The target is a helix-turn-helix transcriptional regulator from Pseudomonadota.

Target sequence: MRHITSSQGRVAQVGRAIAWIGKNFRDRFSIEQLAAEIGMSSSSLHEHFRAVTAITPVQFQKQLRLQNARSLMLVEDIDVTTAALRVGYESSSQFSREYRRHFGEPPARDIGAIVESGVCGVGMRQEKAVAIEGECCFSR

Starting minibinder sequence: MSMYEVMIFFTRLDREGREPSPEDRERYARGAEEALERAKRSPEPDAERKQAALELLIRMIREGASARDIMGYLMFEAEILLQ

Predicted starting complex, target first:
């Protein structure tokens, strides 16, 4: 608990949750499942995760899905529907609405603007580490 | 410094609509450099992939990439960076 200077322990607990979500974000999971995995109650996990990250575990998973879909569209040149399904969305329309809310543009327009700027989507299939939102080097 | 601490920081900044200060950039780039040095000494089969990911992260932080872009990169590479 945060009141006894256990912030290091709280941060480590949230860190384990973050690592687990990073491996599992494409699949549906319950808060109870995540909490059990890291040895916390569901209410404590939600509270600590929000205190440490400023967002909820569900919001964190959503951001992971959206960021990975964006990178997939840039690197693997796949369409919006395919990217949405690969990161765990069941509806491409829901994906597009949430994408726009997060990035400010619909997916196709966002990807188009990045490509037009000449800095994005660089050969991630070959040089996976160069795809940066809006600032990448583009070789294909 | 652990890589989840780096991810926590940039997630919070992005949510708050803020950008890292020069002091933040130095702090977190140095933390990533410590992780890079550990990866260079690692006998693990994927150490080369982890090194490449950390090198790009460090460059992004020091060259002024936005909190949104750094967070996005961290999330894209989370599996290799957080193991």
């Amino acid at each position: 608990m945060r009141h006894i200077t256990s912030s290091q322990g709280r941060v480590a607990q949230v860190g384990r949750a973050i690592a687990w979500i990073g491996k599992n974000f494409r699949d549906r999971f319950s808060i109870e499942q995540l909490a059990a995995e890291i040895g916390m109650s569901s209410s404590s996990l939600h509270e600590h995760f929000r205190a440490v990250t400023a967002i909820t575990p569900v919001q964190f998973q959503k951001q992971l899905r959206l960021q990975n879909a964006r990178s997939l569209m840039l690197v693997e040149d796949i369409d919006v529907t395919t990217a949405a399904l690969r990161v765990g969305y069941e509806s491409s329309s829901q994906f597009s609405r949430e994408y726009r809310r997060h990035f400010g543009e619909p997916p196709a327009r966002d990807i188009g603007a990045i490509v037009e700027s000449g800095v994005c989507g660089v050969g991630m299939r070959q040089e996976k580490a160069v795809a940066i939102e809006g600032e990448c080097c583009f070789s294909r | 410094m652990s890589m989840y601490e780096v991810m926590i920081f940039f997630t919070r900044l992005d949510r708050e609509g803020r950008e890292p200060s020069p002091e933040d950039r130095e702090r977190y780039a140095r933390g990533a450099e410590e992780a890079l040095e550990r990866a260079k000494r690692s006998p693990e089969p994927d150490a080369e992939r982890k090194q490449a990911a950390l090198e790009l992260l460090i460059r992004m932080i020091r060259e002024g990439a936005s909190a949104r872009d750094i967070m996005g990169y961290l999330m894209f590479e989370a599996e290799i960076l957080l193991q």

All structures and binding effects described here are predicted by computation, and none has been measured.

The first trial makes Glu79Arg in helix 4 of the binder, where the glutamate lightly brushes the target's Gly22, Lys23 and Arg26. The predicted effect is negative, so the starting design remains the running best. Arg79 keeps only a faint contact with Gly22. A likely reason is that a positive side chain is unwelcome beside a lysine and an arginine.

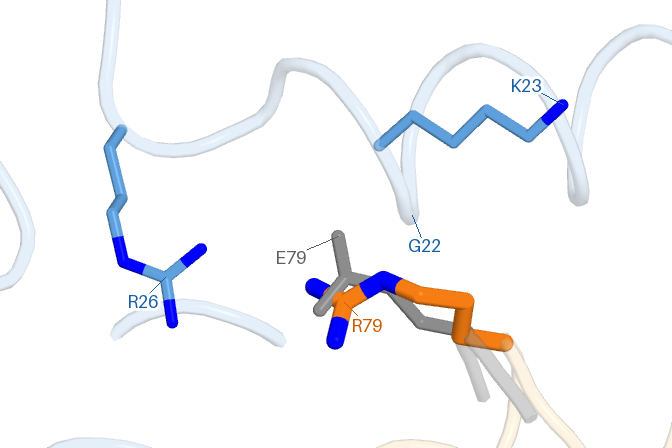
Glu79Arg near target Gly22, Lys23 and Arg26, with the old side chain gray, the new one orange and target residues blue. These views use one predicted model apiece and draw its polar contacts as dashes; the text goes by what most predictions agree on, which may be fewer bonds.

Ile8Trp, in helix 1, replaces a side chain that rests against the target's Ile18 and Val52. It is predicted to destabilize the complex greatly, and Ile8 stays. No reliable bound arrangement emerges, so there are no new contacts to inspect. The indole ring is probably too bulky for this hydrophobic site.

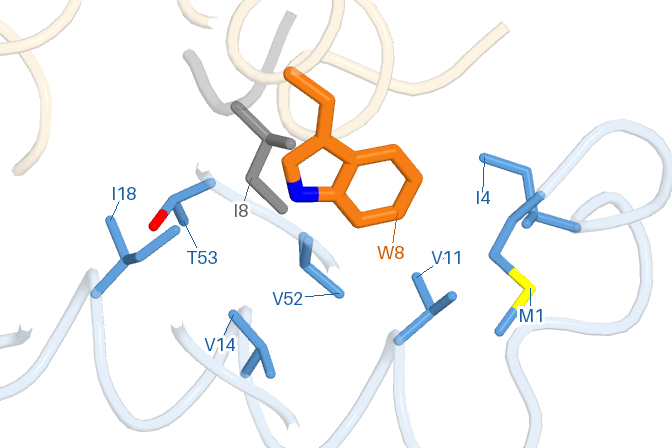
Ile8Trp, with target residues including Val14, Ile18 and Val52.

The neighboring binder residue, which lies against the target's Phe60, is changed by Met7Leu. Here the predicted effect is strongly negative, and methionine is retained. The variant cannot be placed on the target with confidence. Both side chains are hydrophobic and similar in size, which suggests that shape matters: flexible, unbranched methionine may fit where leucine cannot.

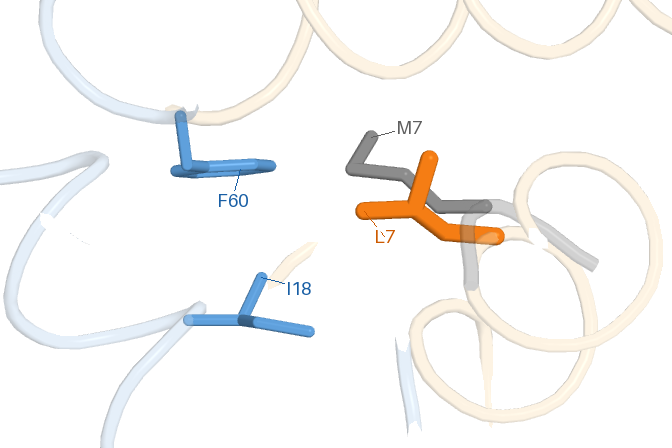
Met7Leu beside target Ile18 and Phe60.

Met71Asn alters a helix 4 residue that only grazes the target's Gln63, Gln67 and His102. The substitution is predicted to stabilize the complex and joins the running best. Asn71 forms a hydrogen bond to Gln63, the binder shifts, and its Glu79 gains a salt bridge with target Arg26. A short amide plausibly suits this polar patch, although some of the benefit may come from the repositioning.

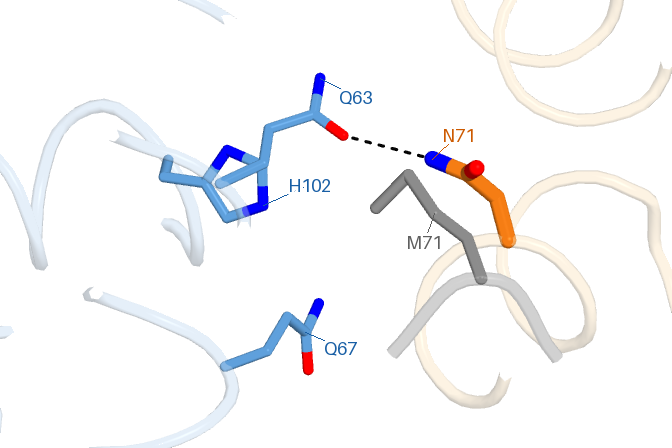
Met71Asn among target Gln63, Gln67 and His102.

On that background, Glu79Phe puts an aromatic ring in place of the glutamate paired with target Arg26. The predicted effect is large and negative, leaving the running best unchanged. Modelling gives no dependable placement for this variant. Phenylalanine cannot form a salt bridge, and its bulk may also sit poorly among charged neighbors.

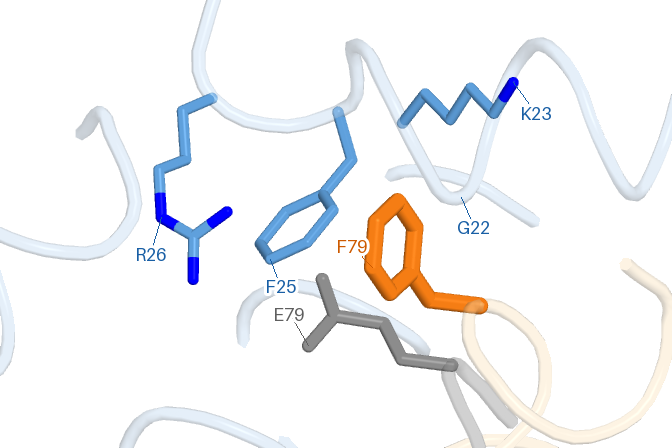
Glu79Phe with target Gly22, Lys23, Phe25 and Arg26.

Glu79Asp keeps the charge that pairs with target Arg26 and shortens the side chain by one methylene group. This is predicted to destabilize the complex severely, so Glu79 stays. The binder moves, and Asp79 makes a hydrogen bond to target Ser139 in place of the salt bridge. Negative charge alone appears insufficient, perhaps because reaching Arg26 takes the length of glutamate.

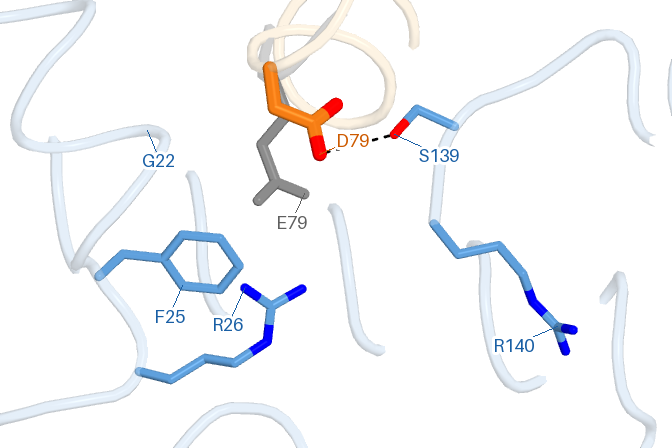
Glu79Asp, with target residues including Arg26 and Ser139.

Ala78Leu enlarges a helix 4 residue in marginal contact with the target's Leu64. Its predicted effect is negative, and the alanine is kept. Leu78 packs against target Gly22, Phe60 and Leu64, but elsewhere binder Tyr4 loses its contacts with target Val11 and Ala12, and binder Asn71 loses its hydrogen bond to target Gln63. The larger side chain may act as a wedge, gaining local packing at the expense of the wider interface.

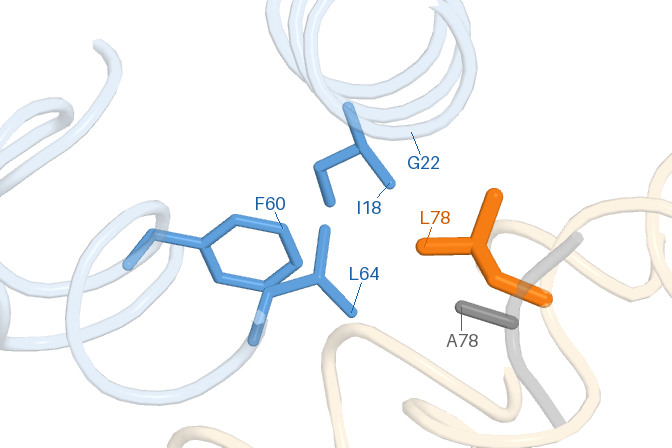
Ala78Leu among target Ile18, Gly22, Phe60 and Leu64.

The next trial combines Arg49Lys in helix 3 with Asp69Glu in helix 4. Arg49 has no lasting contact with the target, while Asp69 just reaches target Lys128. Together the substitutions are predicted to stabilize the complex, and both are carried forward. The binder settles differently, with Glu69 against target Phe138 and Lys49 still lacking a steady partner. The extra reach of glutamate might help, but neither substitution is tested alone, so neither can take the credit.

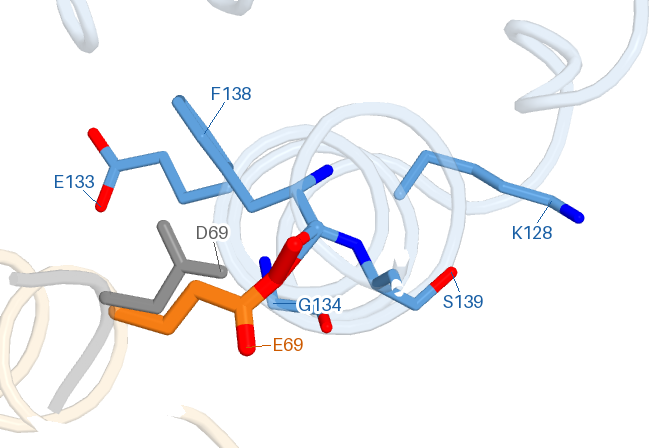
Asp69Glu, with target residues including Lys128 and Phe138.

Back in helix 1, Arg12Gln replaces an arginine that hydrogen-bonds to the backbone of target Ala51 and Val52 and lies against Ala54. A strongly negative effect is predicted, and Arg12 remains. The variant has no trustworthy bound structure. Arginine's long, positive side chain is well suited to backbone carbonyls at the end of a helix, and shorter, neutral glutamine probably cannot do the same job.

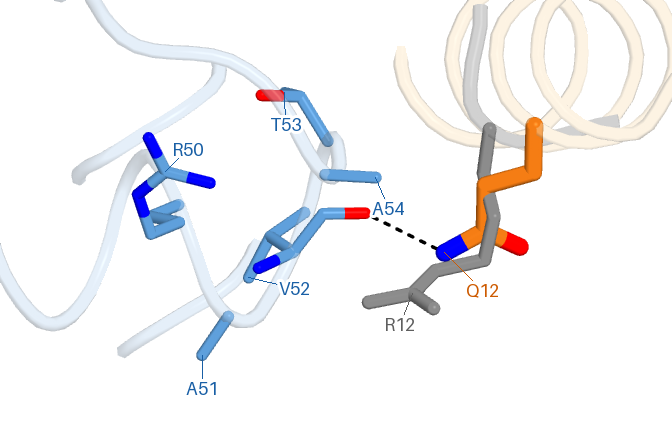
Arg12Gln beside the target stretch from Arg50 to Ala54.

Leu56Arg introduces a charge in helix 3, where the leucine leans on the target's Val130. The predicted effect is positive, and this variant becomes the running best. Arg56 makes no persistent target contact in this trial's model, so the contacts do not explain the gain.

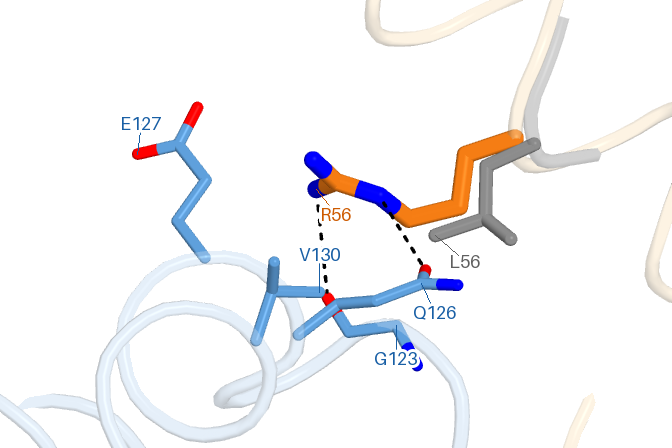
Leu56Arg with target Gly123, Gln126, Glu127 and Val130.

In helix 4, Phe76Val trades a ring that rests on the target's Ser71 for a small, branched side chain. It is predicted to stabilize the complex and enters the running best. Val76 still meets Ser71 and also packs against target Gln67 and Lys128. The smaller residue may let these surfaces fit together more closely.

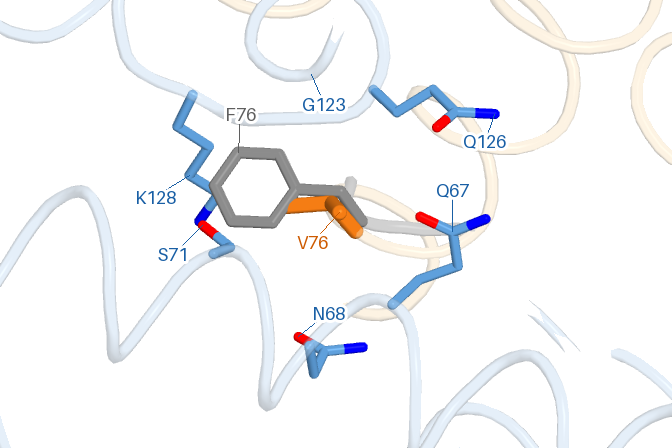
Phe76Val, with target residues including Gln67, Ser71 and Lys128.

Glu69Tyr revisits a helix 4 position that has no steady target contact in the running best. The predicted effect is neutral, and the substitution is not kept. Tyr69 lies against target Gly121 and Val122 as the binder shifts. Added contact with this part of the target seems to bring little net benefit.

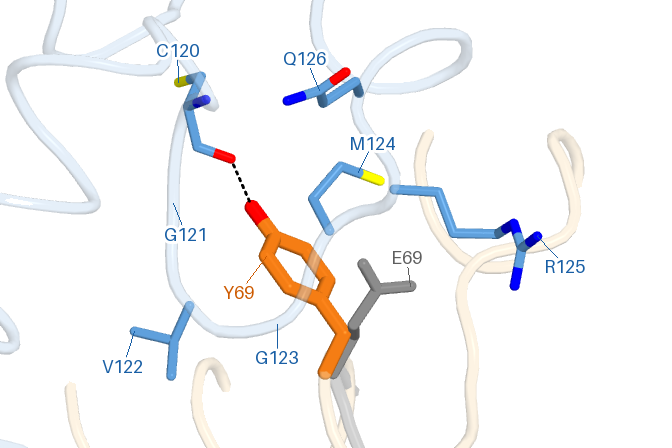
Glu69Tyr beside the target stretch from Cys120 to Gln126.

Arg56Val removes the helix 3 arginine, which in the model of the running best now hydrogen-bonds to the backbone of target Met124. Predicted stability is about the same, so Arg56 stays. The binder repositions, and Val56 contacts target Glu135. The hydrogen bond is apparently dispensable, or else the new arrangement makes up for it.

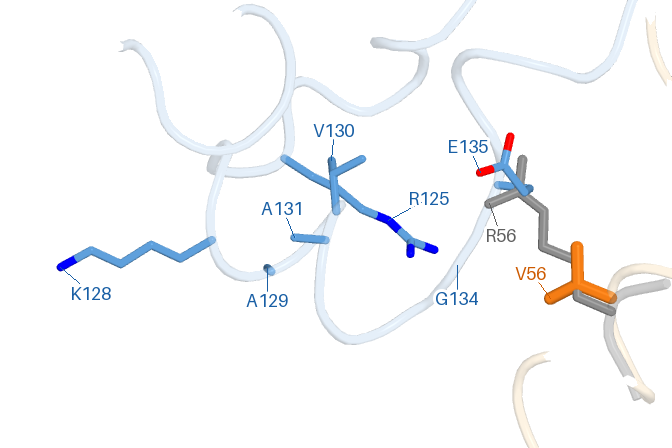
Arg56Val, with target residues including Val130 and Glu135.

Glu69Ala trims the helix 4 glutamate, which lacks a consistent partner on the target, to a methyl group. No appreciable change is predicted, and the running best stands. The binder again shifts, leaving Ala69 in glancing contact with target Cys137. Since glutamate, tyrosine and alanine fare alike, this side chain probably contributes little in the present background.

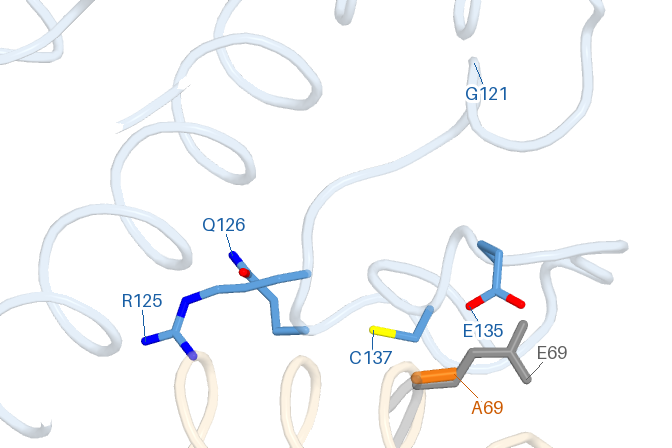
Glu69Ala, with target residues including Gly121, Arg125 and Cys137.

Arg56Met exchanges the arginine bonded to the backbone of target Met124 for a long, uncharged side chain. The substitution is predicted neither to stabilize nor to destabilize the complex, and it is set aside. Met56 rests on target Val130, as leucine does in the earlier design. With valine and methionine both roughly matching arginine, positive charge is unlikely to explain arginine's advantage over leucine.

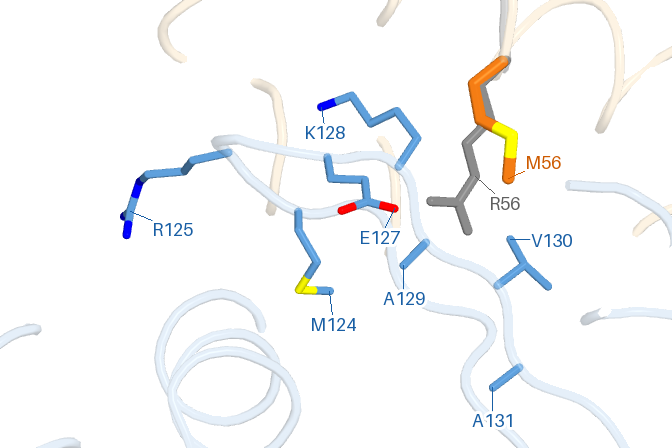
Arg56Met, with target residues including Met124 and Val130.

One turn along helix 3, Met60Asp changes a residue with no sustained target contact. The predicted effect is essentially nil, and Met60 is retained. Asp60 packs against target Arg125, while binder Arg56 gains a hydrogen bond to the backbone of target Val122 and binder Glu69 meets target Gly123. These additions all involve the target's C-terminal region, where contacts may be too changeable to add much.

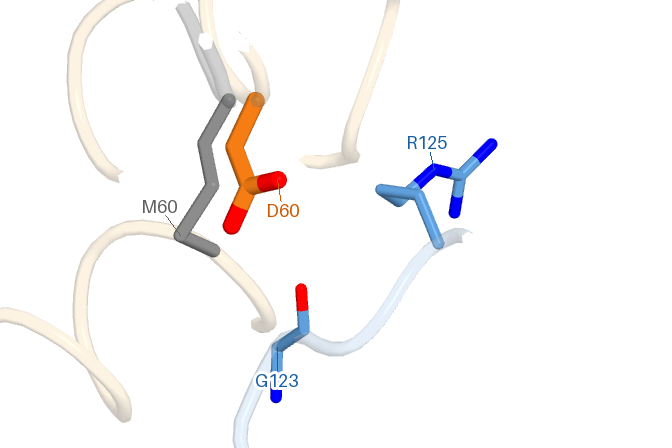
Met60Asp near target Gly123 and Arg125.

Arg15Trp replaces a helix 1 arginine that lies across the target's Ala54 and Ile55, close to the like charge of target Arg50. Predicted stability hardly changes, so the running best keeps Arg15. Trp15 preserves the packing and hydrogen-bonds to the backbone of Ala54. Covering this loop may matter more than removing the charge repulsion.

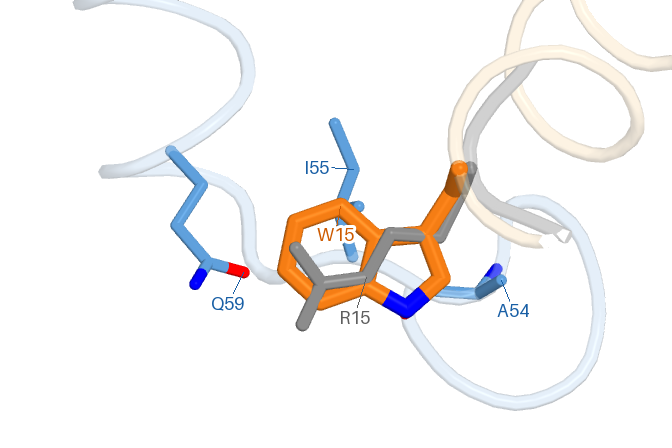
Arg15Trp beside target Ala54, Ile55 and Gln59.

Glu77Tyr alters a helix 4 glutamate that both packs against the target's Lys128 and forms a salt bridge with it. The predicted effect is neutral, and Glu77 stays. The binder adjusts its position, and Tyr77 only skims target Glu133. This salt bridge therefore seems to contribute little, as is often true of ion pairs exposed to water.

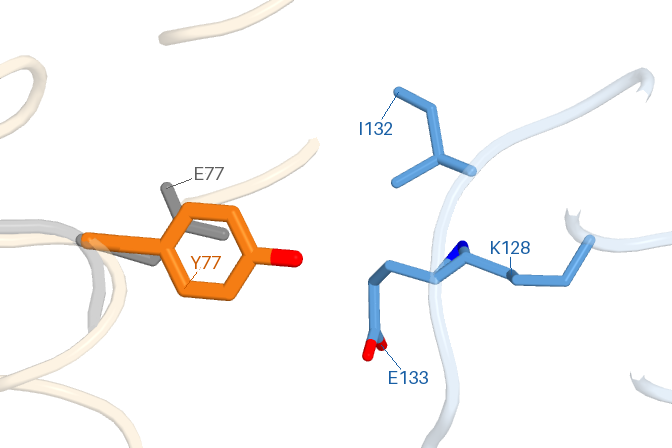
Glu77Tyr with target Lys128, Ile132 and Glu133.

The best design overall carries Arg49Lys, Leu56Arg, Asp69Glu, Met71Asn and Phe76Val. It is predicted to form a much more stable complex than the starting design, and its interface is modelled with confidence.

Final sequence: MSMYEVMIFFTRLDREGREPSPEDRERYARGAEEALERAKRSPEPDAEKKQAALERLIRMIREGASAREINGYLMVEAEILLQ

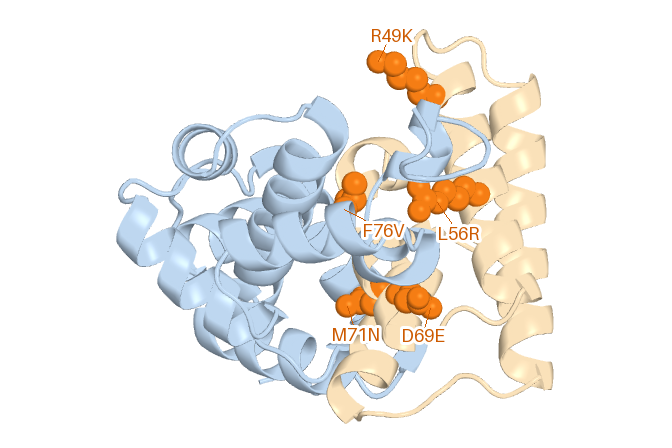
The whole final complex, with the target pale blue, the binder pale orange and side chains that differ from the start as orange spheres.

Against this target, the predictions favor an interface carried by binder helices 1 and 4. In helix 1, they favor flexible Met7 against target Ile18 and Phe60, medium-sized hydrophobic Ile8 against target Ile18 and Val52, and a long hydrogen-bond donor, Arg12, for the backbone of target Ala51 and Val52. Position 15 accepts either arginine or tryptophan over the adjoining target loop. In helix 4, they favor small, polar Asn71 facing target Gln63, compact Val76 near target Gln67 and Ser71, little bulk at position 78, and both the charge and the length of Glu79 opposite target Arg26.

Other modelled contacts go untested by substitution. Binder Tyr4 covers target Val11, Ala12 and Gly15, binder Thr11 meets target Ile55, and binder Leu82 rests on target Ile18 and Ala19. Binder Met75 nestles among target Phe60, Gln63, Leu64 and Gln67.

Binder positions 56, 60, 69 and 77, near the target's C-terminal region, appear more tolerant, and extra contacts there do not reliably improve predicted binding. The predictions disfavor leucine's branching at position 7, added bulk at 8 or 78, a shorter neutral residue at 12, and a positive, aromatic or shortened side chain at 79.